# Replacements in a minibinder against a betaproteobacterial transcriptional regulator

Target, a transcriptional regulator from Betaproteobacteria: MSQSSESVVTASTSTFEKTLLVVLGEASLEKPLLKLAKLMGALGYTVHDVRGGGSWGTRDALWEADRSIELKFICAPDVAHSMANAIIANYAEHFALSLYLSPVEVLRGHKF

Starting binder: MIERRRYRLTVTDEDGVYEAEVNVEIEDGDVWAGMIPLNGKPNYVPVAHLDDDELVLVLVRVR

Computed backbone of the complex, before any changes:
């Protein structure tokens, strides 16, 4: 009952496997994470503010330090994993953050 | 020497119309692109390169 014969290679389309790295964290992390991502070779990013939730306490939830961001990076798979490990190593002890990785296919990715 | 460029983009797909600001840094032929969605879903990540000094920008959909 194998499904392996359903693996179809579309030979005429140039697709390249990349990895999406998503980081949810404090807004203060934006600049350092963008700097790290650029240095480590991420290909591009999207950043936006998100409503911060959670454990900040009710009185603190209304001040600007409660702002959160979502960062999305497109990377070569090995770069994405190295970045995730570096982010955890440098920031996870002292900052609230969550991250996940997802594979993506990029058309004409050899140019990047 | 870092060259910086800013673009305002409108992207239309099957889910709607998105506006975003895209910022591009070019240093010694290396290109670094970033996006800030203005009124839509943050479903795209820009990637970019130079082709004969022309900027090629591709939005990768990441739903």

All structures and binding effects here are model predictions, and experiments might show something different.

## Trial 1: E25S/P42E

The binder with E25S/P42E is predicted to bind far worse than the starting design. Binder E25, in strand 2, forms a salt bridge with target K38, while loop residue P42 rests against target H48 and hydrogen-bonds through its backbone to target K72. Serine cannot keep the salt bridge, but the variant has no reliable placement, and neither replacement can be singled out.

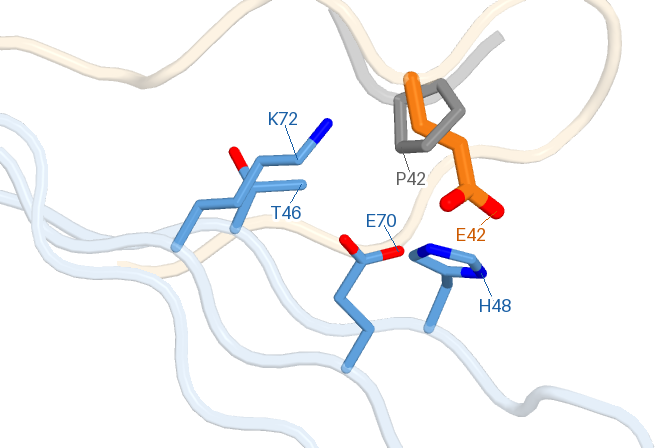
P42E overlaid on the earlier pose, with the old side chain gray, the new one orange, and target T46, H48, E70 and K72 blue. Throughout, dashed lines are the polar contacts of just the one model drawn; the text counts only contacts that most of the models share.

## Trial 2: K41Y/V58K

K41Y/V58K is predicted to be deleterious, so the starting design remains the current lead. Binder loop residue K41 has no consistent partner, whereas V58, in strand 5, lies against target F112. Lysine may suit that nonpolar contact poorly, although the variant's binding geometry is uncertain.

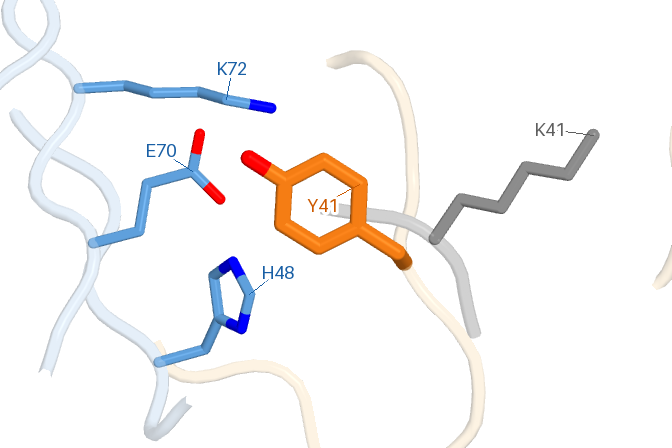
K41Y overlaid on the earlier pose, near target H48, E70 and K72.

## Trial 3: I2S/G34L

With I2S/G34L, the design is predicted to bind much worse. Binder loop residue I2 only grazes target K38, as G34 in strand 3 does target Y45. The glycine lies between residues that pair with the target backbone, so leucine might crowd that pairing, but no dependable complex emerges to confirm this.

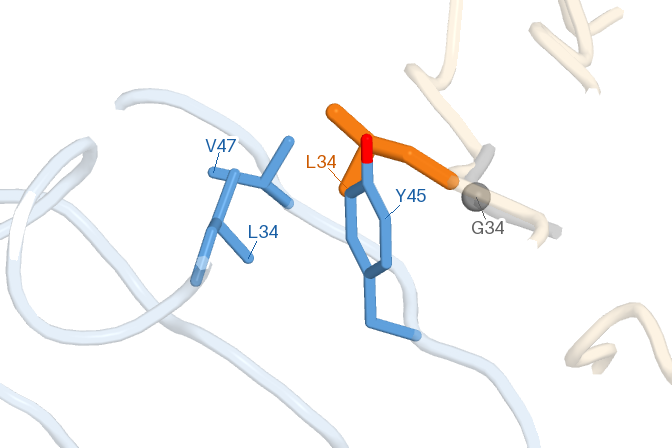
G34L overlaid on the earlier pose, near target L34, Y45 and V47.

## Trial 4: W32S/V45L

W32S/V45L is predicted to be strongly deleterious. Binder W32, in strand 3, covers target A37, K38 and A42 through Y45, while V45, in strand 4, meets target G44, Y45, K72 and I74. The variant cannot be placed reliably. Losing the broad indole ring is the more drastic change, though this trial does not isolate it.

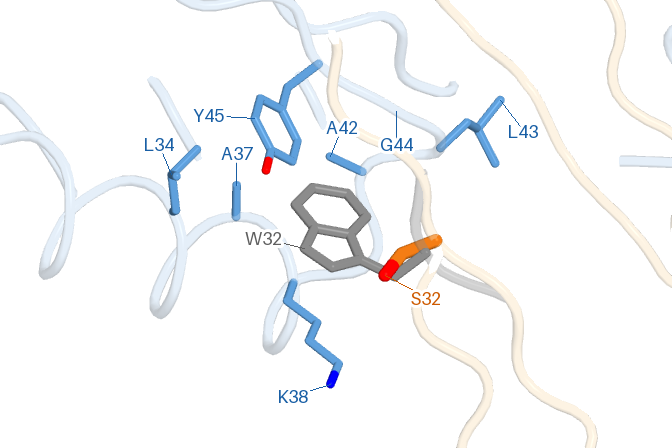
W32S overlaid on the earlier pose, near target A37, K38 and Y45.

## Trial 5: A33N/A48Q

The A33N/A48Q variant is predicted to bind far worse. Binder A33, in strand 3, shares a backbone hydrogen bond with target Y45, and A48, in strand 4, brushes target F112. Larger polar side chains may fit poorly at either site, but the variant's position is too uncertain to tell.

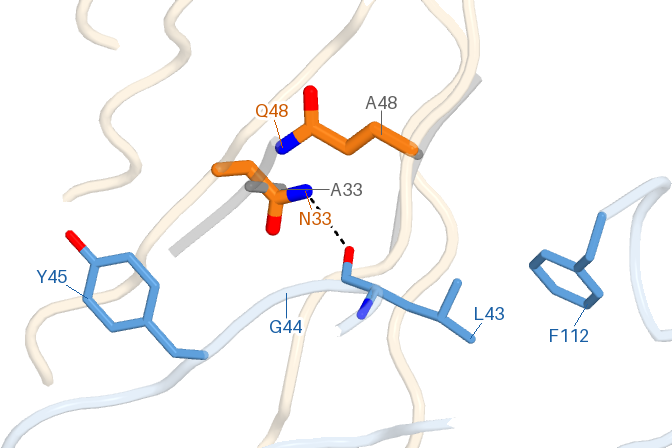
A33N/A48Q with target L43, G44, Y45 and F112.

## Trial 6: I36R/V58E

I36R/V58E is predicted to be beneficial and becomes the current lead. In strand 3, binder I36 scarcely reaches target V47, whereas arginine lies against it and forms salt bridges with target E30 and D49. Binder position 58 trades its contact with target F112 for target R108 and G109. Both new charges appear to complement their surroundings, although their contributions are not separated here.

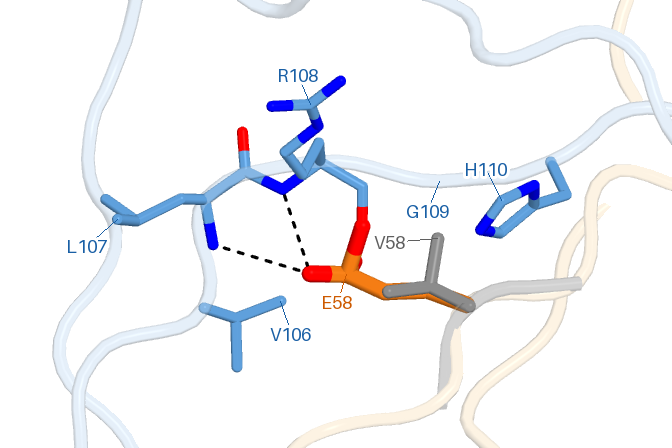
V58E, with the old binder overlaid on the new pose, near target R108, G109 and H110.

## Trial 7: V47P/E58A

Adding V47P/E58A is predicted to be highly deleterious. In the current lead, binder V47 in strand 4 contacts target L43 and I74, and binder E58 contacts target R108 and G109. Proline can disrupt a strand, and alanine removes the negative charge. Either could explain why the variant finds no convincing binding mode.

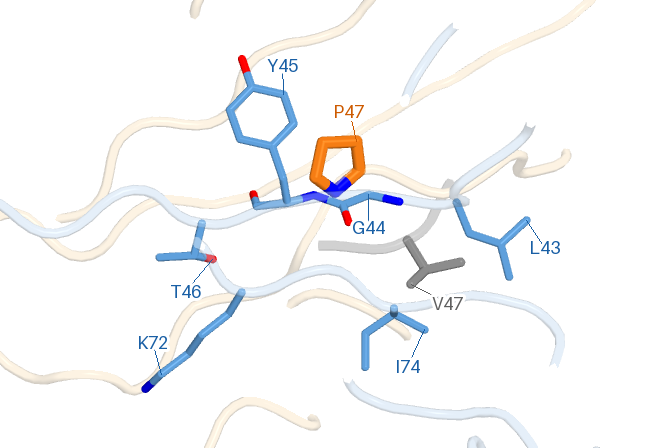
V47P overlaid on the earlier pose, near target L43 and I74.

## Trial 8: P37I/V45W

The design carrying P37I/V45W is predicted to bind worse. In strand 3, binder I37 keeps the proline's contact with target T46, loses target H48 and gains a backbone hydrogen bond to target V47. Binder W45 gives up target G44 and reaches target F73 and F112.

The binder also shifts, rearranging the contacts of its W32 and separating its M35 side chain from target T46 and its E58 from target G109. Accommodating the bulky tryptophan may cost more than the new contacts return, but P37I could also be responsible.

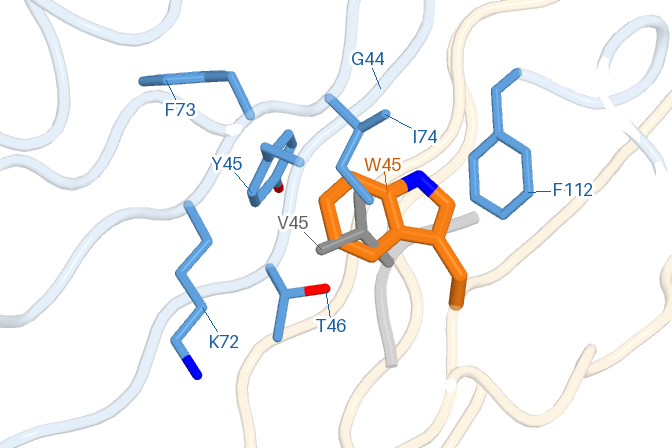
V45W with target Y45, K72, F73, I74 and F112.

## Trial 9: K41Y/V45L

With K41Y/V45L the design is predicted to bind better, and both replacements join the current lead. Binder K41 only skims target H48, whereas tyrosine rests against it and hydrogen-bonds to target E70. Binder L45 retains target Y45, K72 and I74, leaves G44 and reaches L20 and F73, while binder V62 loses target L20.

Either replacement may supply the gain. Their earlier setbacks plausibly came from the accompanying V58K and W32S, although the background has changed too.

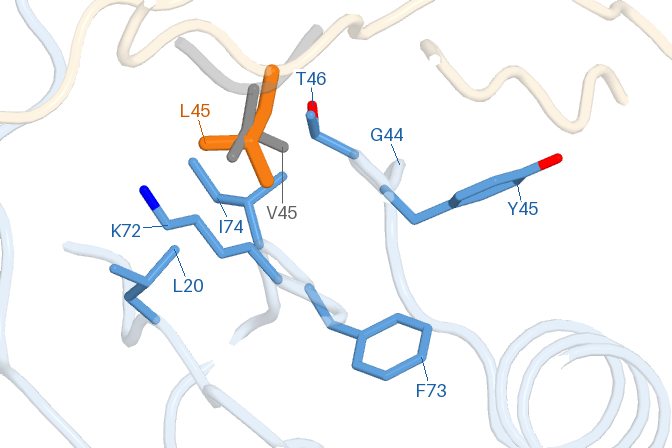
V45L with target L20, Y45, K72, F73 and I74.

## Trial 10: E58K

E58K alone is predicted to be strongly deleterious. In the current lead, binder E58 makes only glancing contact with target R108, G109, H110 and F112. Lysine keeps no consistent contact, and the binder adopts a different pose. Such light contacts hardly explain the loss, but repulsion from the target loop bearing R108 and K111 might, in keeping with trial 2.

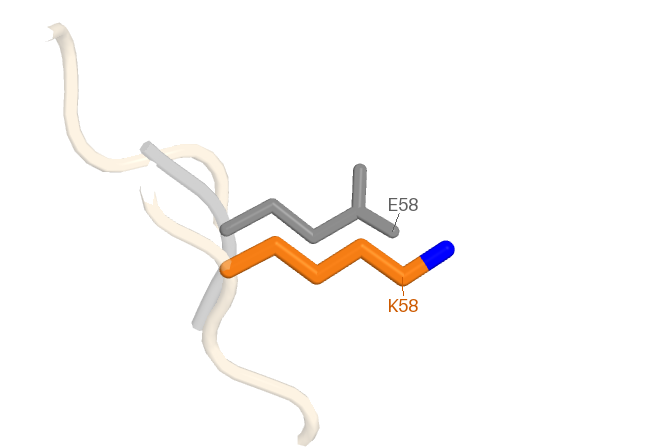
E58K, with the old binder overlaid on the new pose and no target residue close enough to draw.

## Trial 11: R36T

The R36T variant is predicted to bind far worse. Threonine is short and uncharged, so it cannot reproduce the arginine's salt bridges to target E30 and D49, and no well-defined complex results. This suggests that the current lead depends on a long, positive side chain here.

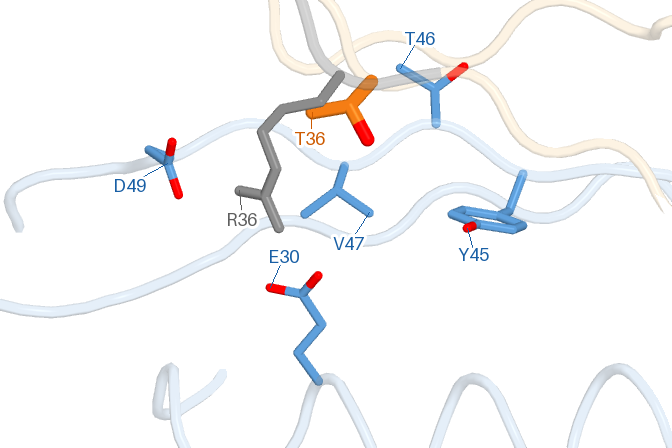
R36T overlaid on the earlier pose, near target E30, V47 and D49.

## Trial 12: W32D/R36N

W32D/R36N is predicted to be severely deleterious. Aspartate puts a small, charged group where the binder's indole covered the target surface around A37 and Y45, and asparagine cannot form salt bridges with target E30 and D49. The variant's placement is unresolved, as is each replacement's share of the loss.

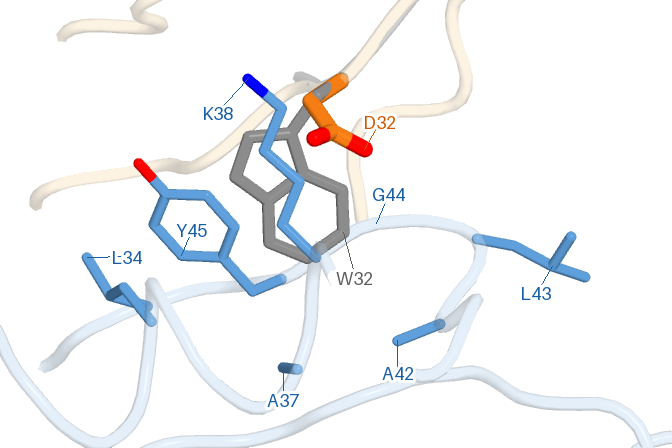
W32D overlaid on the earlier pose, near target A37, K38 and Y45.

## Trial 13: Y44F

After Y44F, the design is predicted to bind worse. Binder loop residue Y44 hydrogen-bonds through its backbone to target T46, which phenylalanine merely grazes. A hydrogen bond from binder N43 to target K72 also disappears. Because the deleted hydroxyl makes neither bond, its effect is probably indirect, perhaps through loop shape.

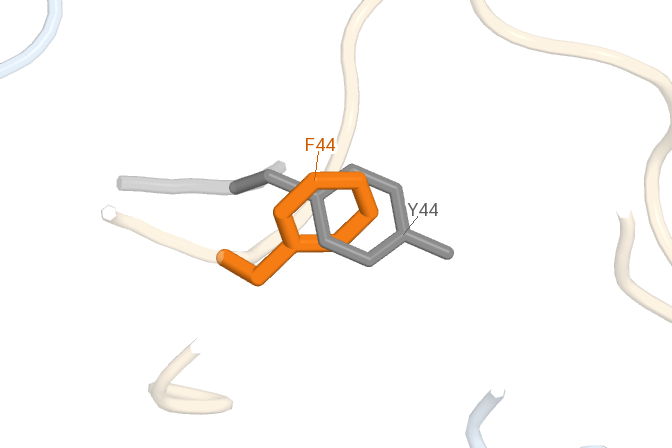
Y44F, with no target residue close enough to draw.

## Trial 14: W32Y/Y41P

The W32Y/Y41P design is predicted to bind much worse. Binder Y32 keeps target A37, K38 and Y45 and hydrogen-bonds to the backbone of target L34, but loses target A42, L43 and G44. Binder P41 loses the hydrogen bond to target E70 and most contact with target H48. The new bond apparently cannot offset the combined losses.

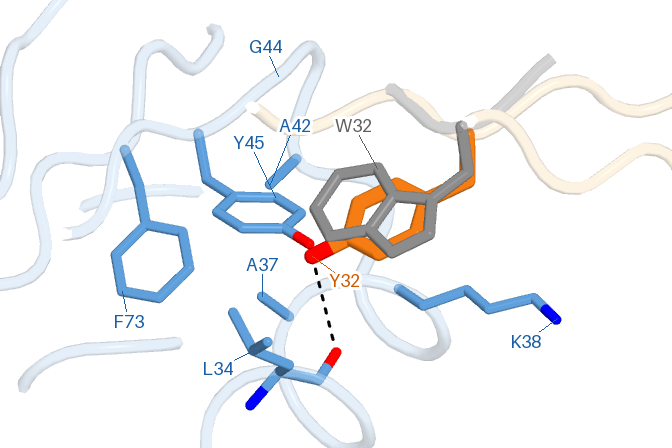
W32Y with target L34, A37, K38 and Y45.

## Trial 15: D30E

D30E is predicted to be beneficial and enters the current lead. Binder position 30, in strand 3, has no lasting target contact with either side chain. Elsewhere, binder V11, L45 and P46 gain contacts with target H110, T46 and Y45, respectively, while binder L45 loses target F73. Direct contacts do not explain the gain, which may reflect a subtle adjustment of the binder.

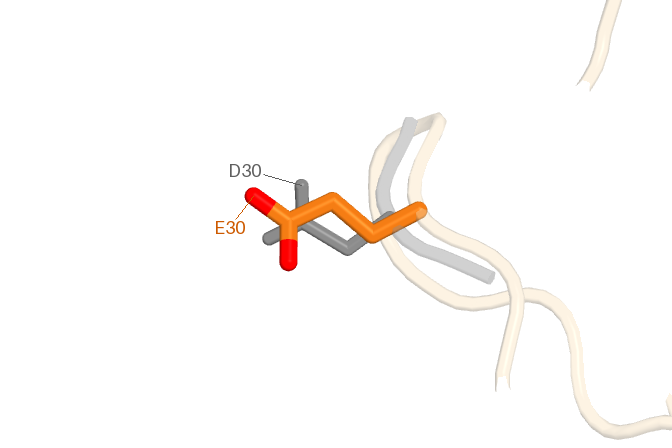
D30E, with no target residue near enough to be shown.

## Trial 16: W32V

W32V is predicted to be strongly deleterious. Valine is hydrophobic and suits a strand, but is probably too small to span target A37, K38 and A42 through Y45 as tryptophan does. The variant cannot be positioned with confidence, suggesting that hydrophobicity alone is insufficient here.

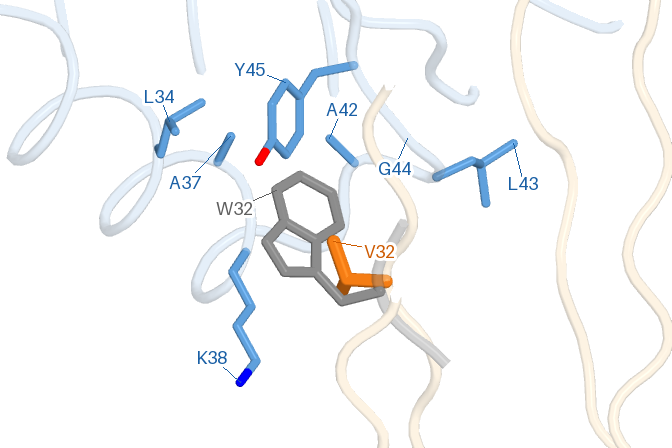
W32V overlaid on the earlier pose, near target A37, K38 and Y45.

## The design with D30E/I36R/K41Y/V45L/V58E

The best design overall comes from trial 15 and is predicted to bind far better than the starting binder.

Final sequence: MIERRRYRLTVTDEDGVYEAEVNVEIEDGEVWAGMRPLNGYPNYLPVAHLDDDELVLELVRVR

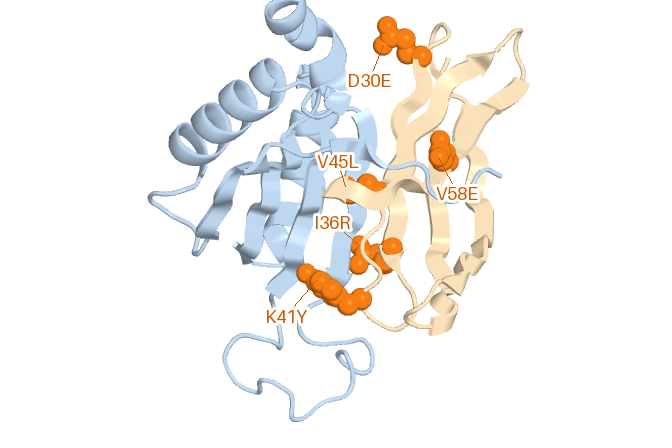
The whole final complex, with the target pale blue, the binder pale orange and side chains that differ from the start as orange spheres.

The predictions favor a binder that pairs with two stretches of target backbone. Binder A33 and M35 hydrogen-bond to target Y45 and V47, while binder L57, L59, R61 and R63 pair with target F112, H110, L107 and E105.

Among binder side chains, the clearest modelled preferences are a broad tryptophan at 32, an arginine at 36 facing target E30 and D49, and glutamate over lysine at 58 beside the target's basic loop. Tyrosine at binder position 44 and glutamate at 30 are also favored, apparently indirectly. Paired replacements lend less certain support to binder Y41 against target H48 and E70, medium aliphatic residues at binder 45 and 47 against target I74, and an acid at binder 25 facing target K38.

The predictions disfavor shrinking binder W32, replacing R36 with a short neutral residue, or placing lysine at 58. Larger side chains at binder 33, 34 or 48, tryptophan at 45, and proline at 41 or 47 also warrant caution, though each appears only alongside another replacement.